# Mutating a minibinder against dihydrofolate reductase

The target was dihydrofolate reductase from Bacteria candidate phyla.

Target sequence: MLISLIAAMDKNRLIGKDNGLPWRLPADLRHFKTITMGKPVIMGRKTHESIGFVLPGRHNIVVTHNQSYSADGCSVVHSFEQALQAAANVDEVVVIGGATLYKSALAKADRLYLTFIEGEFNGDAYFPEFDISMWLEAERQDFQPDEKNLHAYSFVTYERKPS

Starting binder sequence: MEKSKFEKVIELIDEMAKEGRLDEEAAKKLKKLIEISKEKGIPEREAFSSFQLASTELGQEEIIEEREKLLQ

All structures were computer models, and every effect on binding was predicted from them rather than measured.

## Trial 1: Glutamine in place of Arg45

The binder's Arg45, in helix 3, sat close to another positive charge, the target's Lys17. With glutamine there, predicted binding was essentially unchanged, and the starting design remained the parent. Gln45 only grazed target Lys17 and Leu21, while binder Ser49 gained a hydrogen bond to the Leu21 backbone. Removing the repulsion was apparently not enough.

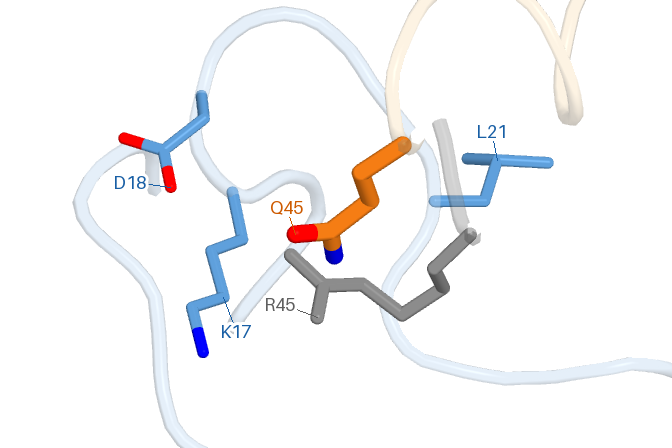
Glutamine (orange) in place of binder Arg45 (gray), with target Lys17, Asp18 and Leu21 (blue). Here and below, any dashes link polar atoms that lie close in one sampled model; a bond that most other predictions lack is treated as absent in the text.

## Trial 2: Leucine in place of Ala54

Further along helix 3, Ala54 rested against the target's Phe53. The leucine mutant was predicted to bind far more tightly and became the parent. Leu54 met the same residue, and its larger nonpolar side chain probably covered the ring better than a methyl group could. Binder Arg67 also no longer sat near the like-charged target Arg24.

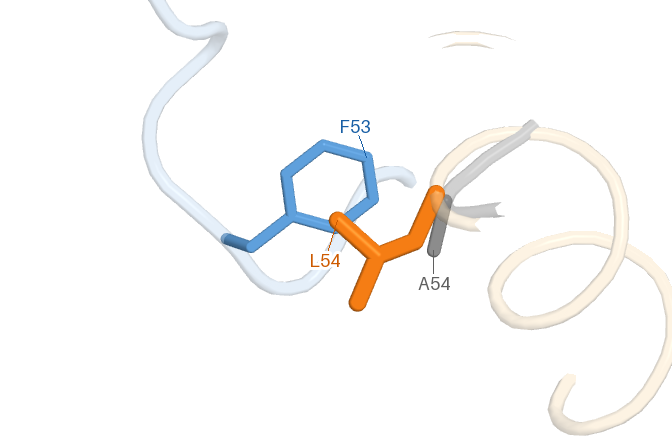
Leucine in place of binder Ala54, with target Phe53.

## Trial 3: Tyrosine in place of Gln52

In this parent, Gln52 of helix 3 was hydrogen-bonded to the target's Arg24. Tyrosine weakened predicted binding and was dropped. Its ring lay against target Arg24, Pro26 and Leu29, but the hydrogen bond was gone and binder Arg67 was back near Arg24. The added surface seemingly did not pay for a poorer polar match.

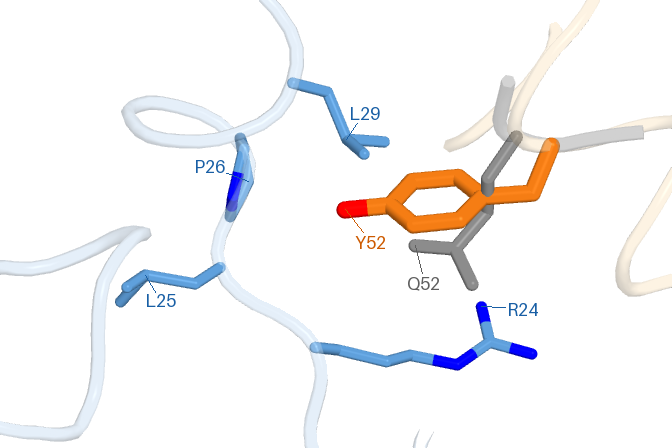
Tyrosine in place of binder Gln52, with target Arg24, Leu25, Pro26 and Leu29.

## Trial 4: Leucine in place of Gln52, tyrosine in place of Thr56

These mutations altered both the binder's Gln52, partner of target Arg24, and its Thr56, which touched target Leu29 and Arg30 a helical turn away. The double mutant was predicted to bind more weakly, so the parent stood. Leu52 contacted Leu29, Tyr56 contacted target Pro26 and Leu29, and binder Glu61 stopped leaning on Arg30. Lost contacts with either arginine could have mattered, but the trial could not separate the two mutations.

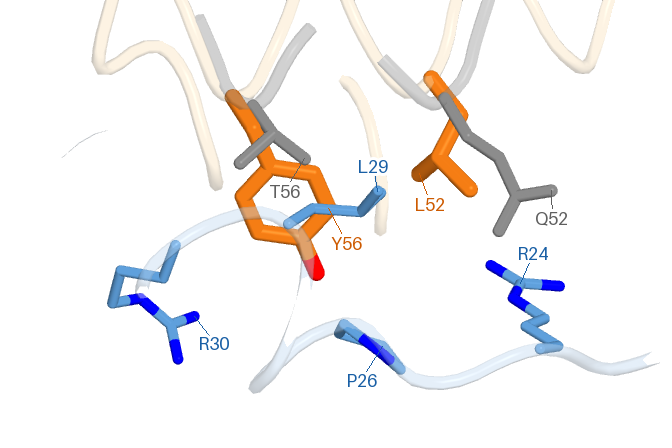
Leucine and tyrosine in place of binder Gln52 and Thr56, with target Arg24, Pro26, Leu29 and Arg30.

## Trial 5: Leucine in place of Thr56

Here binder Thr56, set against target Leu29 and Arg30, was changed alone. Computed binding was weaker, and the mutation was discarded. Leu56 kept both neighbours and added a hydrogen bond from its backbone to target Lys33, while binder Leu53 reached Leu29. However, the binder lost the Gln52 bond to target Arg24 and the Glu61 packing against Arg30, and its Arg67 again approached Arg24. The extra bulk may have unsettled these surrounding contacts.

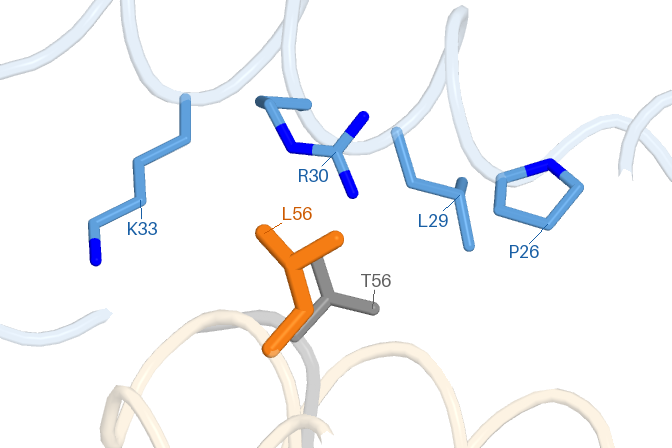
Leucine in place of binder Thr56, with target Pro26, Leu29, Arg30 and Lys33.

## Trial 6: Valine in place of Leu54

The parent's Leu54 lay on target Phe53. With valine, the design was predicted to bind far more weakly, so leucine stayed. Val54 still touched Phe53, but binder Leu53 no longer did, and binder Ser50 lost its hydrogen bond to the backbone of target Ile51. Like alanine, valine was probably too short to seat this part of the helix well.

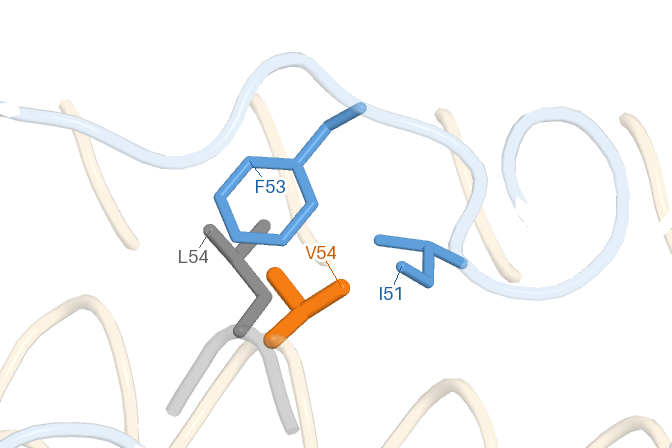
Valine in place of binder Leu54, with target Ile51 and Phe53.

## Trial 7: Glutamine in place of Glu46

Early in helix 3, the binder's Glu46 contacted target Asn19. Exchanging the acid for an amide tightened predicted binding and gave a new parent. Gln46 retained Asn19, reached target Ser50 and hydrogen-bonded to the backbone of target Glu49. An amide can donate a hydrogen bond where a carboxylate cannot, and shedding negative charge near Glu49 may also have helped.

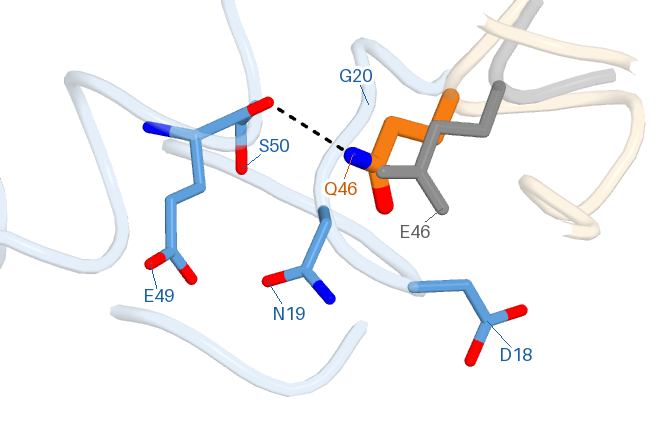
Glutamine in place of binder Glu46, with target Asn19, Glu49 and Ser50.

## Trial 8: Leucine in place of Glu57

Glu57, late in binder helix 3, formed a salt bridge with target Arg58 and lay against target Lys33, Phe53 and Leu55. Leucine left predicted affinity about the same and was not kept. It preserved that packing and a backbone hydrogen bond to Lys33, and also pressed against target Pro56 and Arg58. Elsewhere, gains such as binder Leu33 meeting Phe53 came with losses such as binder Glu65 packing against target Lys148. Broader nonpolar contact plausibly offset the missing salt bridge.

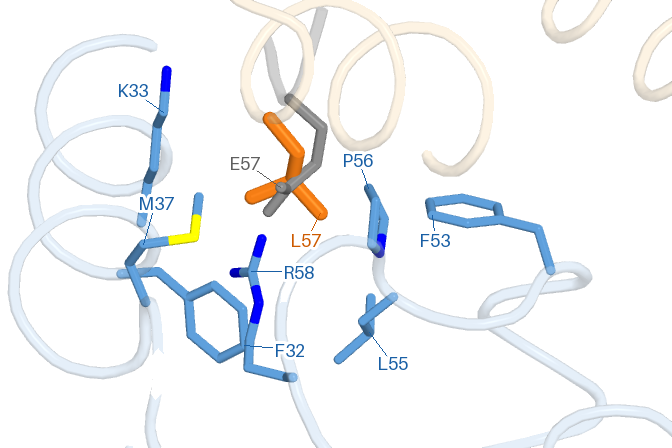
Leucine in place of binder Glu57, with target Lys33, Phe53, Leu55, Pro56 and Arg58.

## Trial 9: Aspartate in place of Gly59

Gly59, in the binder loop after helix 3, had no consistent contact with the target. The aspartate mutant was predicted to bind about as tightly as the parent, which was retained. Asp59 formed a salt bridge with target Lys33, and binder Arg45 took over from Ser49 in bonding to the target's Leu21 backbone. Surface salt bridges compete with water, which may explain why this one brought no clear gain.

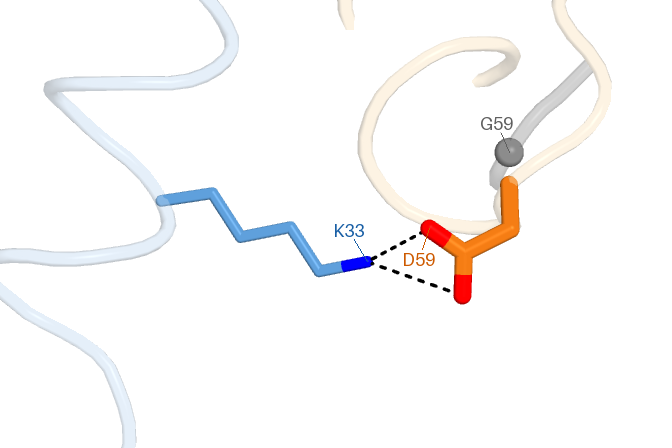
Aspartate in place of binder Gly59, with target Lys33.

## Trial 10: Phenylalanine in place of Thr56

This mutation put an aromatic ring where binder Thr56 met target Leu29 and Arg30. The prediction was for weaker binding, and threonine stayed. Phe56 touched target Pro26 and Leu29 but not Arg30, and binder Gln46 and Ser49 each lost a contact. As with tyrosine and leucine, binder Glu61 ceased to pack against Arg30, suggesting that large side chains fitted poorly here.

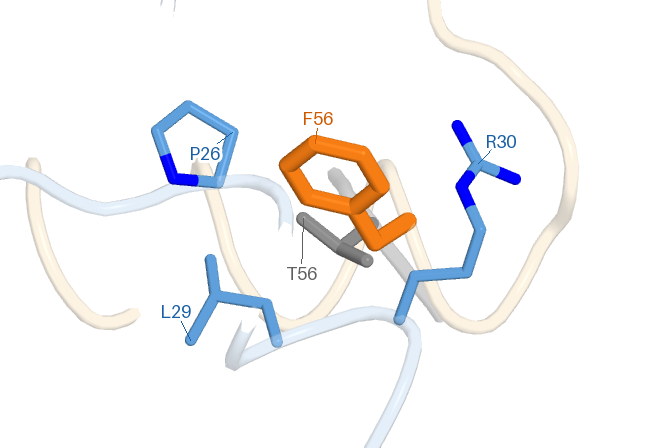
Phenylalanine in place of binder Thr56, with target Pro26, Leu29 and Arg30.

## Trial 11: Asparagines in place of Pro43 and Arg45

The binder's Pro43, in the loop before helix 3, had no lasting target contact, while its Arg45 lay against the like-charged target Lys17. With both mutated, the design was predicted to bind more tightly and became the parent. Asn43 hydrogen-bonded to the target backbone at Asp18, and Asn45 did so at Lys17 and Leu21. Binder Ser49 and Gln52 also gained contact with target Gly20 and Leu29, respectively. Short amides seemed to suit this loop's backbone, though neither mutation could be credited alone.

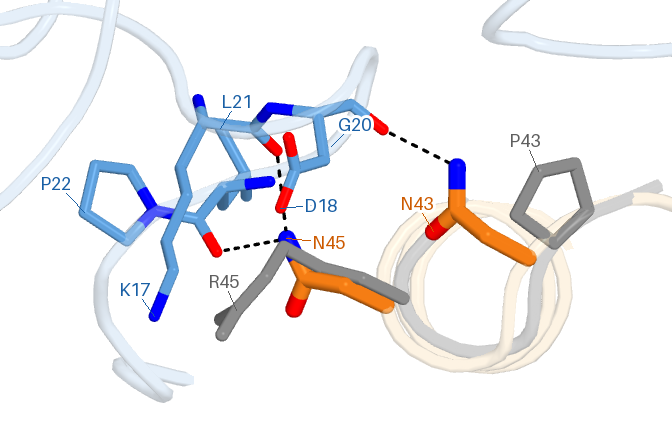
Asparagines in place of binder Pro43 and Arg45, with target Lys17, Asp18, Gly20 and Leu21.

## Trial 12: Threonine in place of Gln46

Binder Gln46 spanned target Asn19 and Ser50 and bonded to the Glu49 backbone. Modelled binding weakened with threonine, which was not carried forward. Thr46 traded those contacts for a hydrogen bond to the backbone of target Asp18, and the packing just gained by binder Ser49 and Gln52 disappeared. Threonine was neutral too, but probably lacked the reach to bridge both target segments.

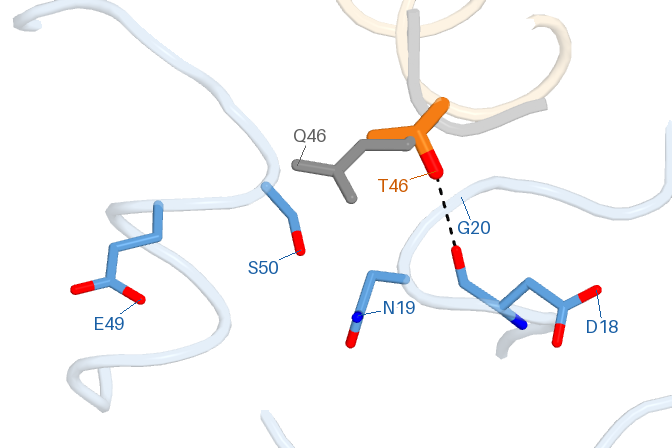
Threonine in place of binder Gln46, with target Asp18, Asn19, Glu49 and Ser50.

## Trial 13: Valine in place of Thr56

Valine swapped a hydroxyl for a methyl where binder Thr56 touched target Leu29 and Arg30. Predicted binding held level, and the parent was unchanged. Val56 kept both contacts, implying that compact shape mattered more than the hydroxyl.

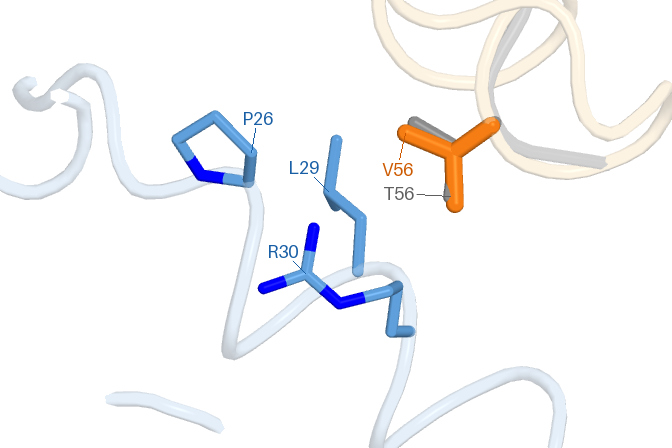
Valine in place of binder Thr56, with target Pro26, Leu29 and Arg30.

## Trial 14: Aspartate in place of Gln52

By now the binder's Gln52 rested on target Leu29. The aspartate mutant, predicted to bind more tightly, took over as parent. Asp52 made only glancing contact with target Arg24 and Leu29. The binder's Thr56 backbone gained a hydrogen bond to target Lys33, but its Gln46 lost the bond to target Glu49 and its Phe48 came away from Arg24. These contacts did not readily explain the gain. Attraction to the positive Arg24 was a possible cause, although no salt bridge appeared.

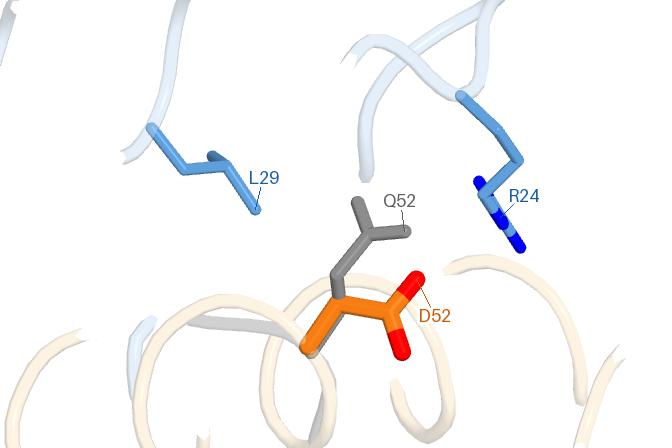
Aspartate in place of binder Gln52, with target Arg24 and Leu29.

## Trial 15: Aspartate in place of Glu65

In binder helix 4, Glu65 lay against target Lys148 and formed a salt bridge with it. Shortening the acid made little difference to predicted binding, so glutamate remained. Asp65 kept the contact but lost the bridge, which presumably had contributed little.

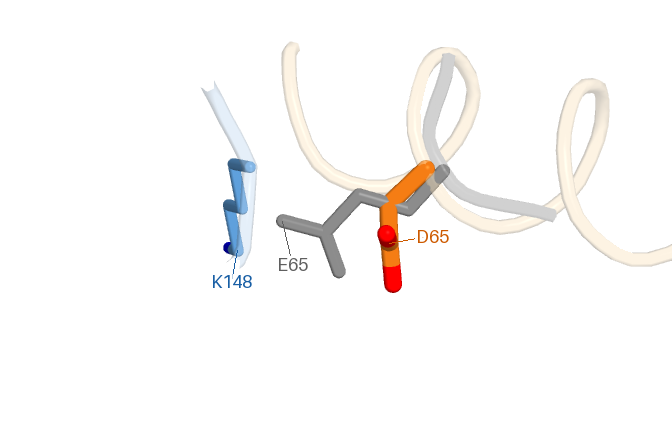
Aspartate in place of binder Glu65, with target Lys148.

## Trial 16: Valine in place of Thr56, alongside Asp52

In the current parent, Thr56 touched target Leu29 and Arg30, and its backbone bonded to target Lys33. Valine was again predicted to bind about equally well and was not adopted. Val56 held the packing but lost the hydrogen bond, and binder Glu57 slipped off target Leu55. Neither lost contact appeared decisive.

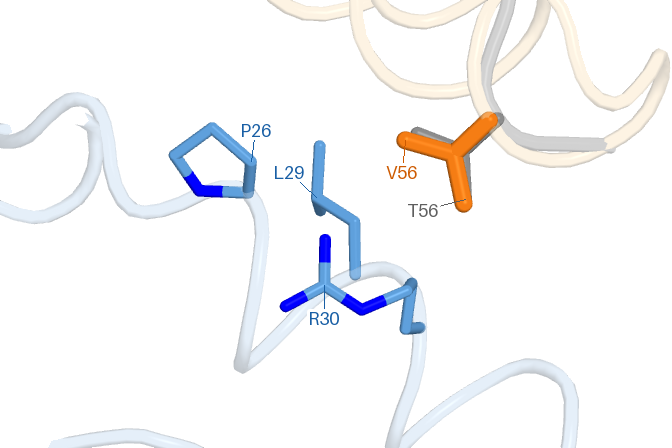
Valine in place of binder Thr56, with target Pro26, Leu29 and Arg30.

## The resulting design

The best design came from trial 14 and was predicted to bind far more tightly than the start, with a confidently modelled interface. It carried asparagines in place of Pro43 and Arg45, glutamine in place of Glu46, aspartate in place of Gln52 and leucine in place of Ala54.

Final binder sequence: MEKSKFEKVIELIDEMAKEGRLDEEAAKKLKKLIEISKEKGINENQAFSSFDLLSTELGQEEIIEEREKLLQ

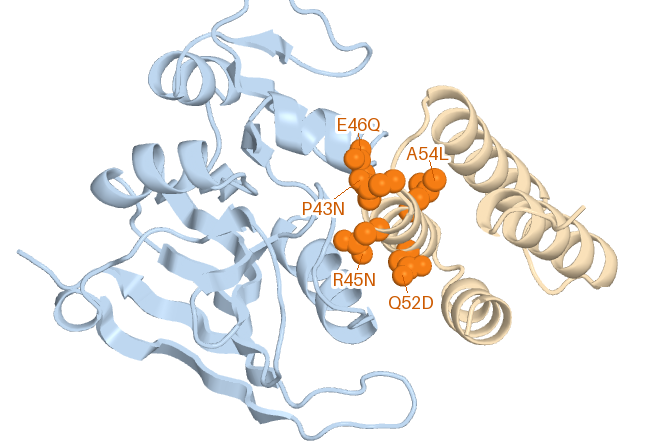
The whole final complex, with the target pale blue, the binder pale orange and the mutated side chains as orange spheres.

## What this target wants from a binder

The predictions favored an interface carried by helix 3, with binder Leu53 and Leu54 against target Phe53. Position 54 had the largest effects, with leucine far ahead of alanine or valine. Toward the target loop from Lys17 to Leu21, they favored neutral amides on the binder: asparagines together at 43 and 45, and the longer glutamine at 46 over glutamate or threonine.

Near target Arg24, Leu29 and Arg30, the predictions favored small side chains, namely aspartate at binder position 52 and threonine or valine at 56. The binder's Glu57, Glu61 and Glu65 paired with target Arg58, Arg30 and Lys148, though leucine at 57 or aspartate at 65 served about as well, and an extra salt bridge from 59 added nothing evident. The main things to avoid, by these predictions, were too little reach at 46 or 54, tyrosine at 52 and bulk at 56.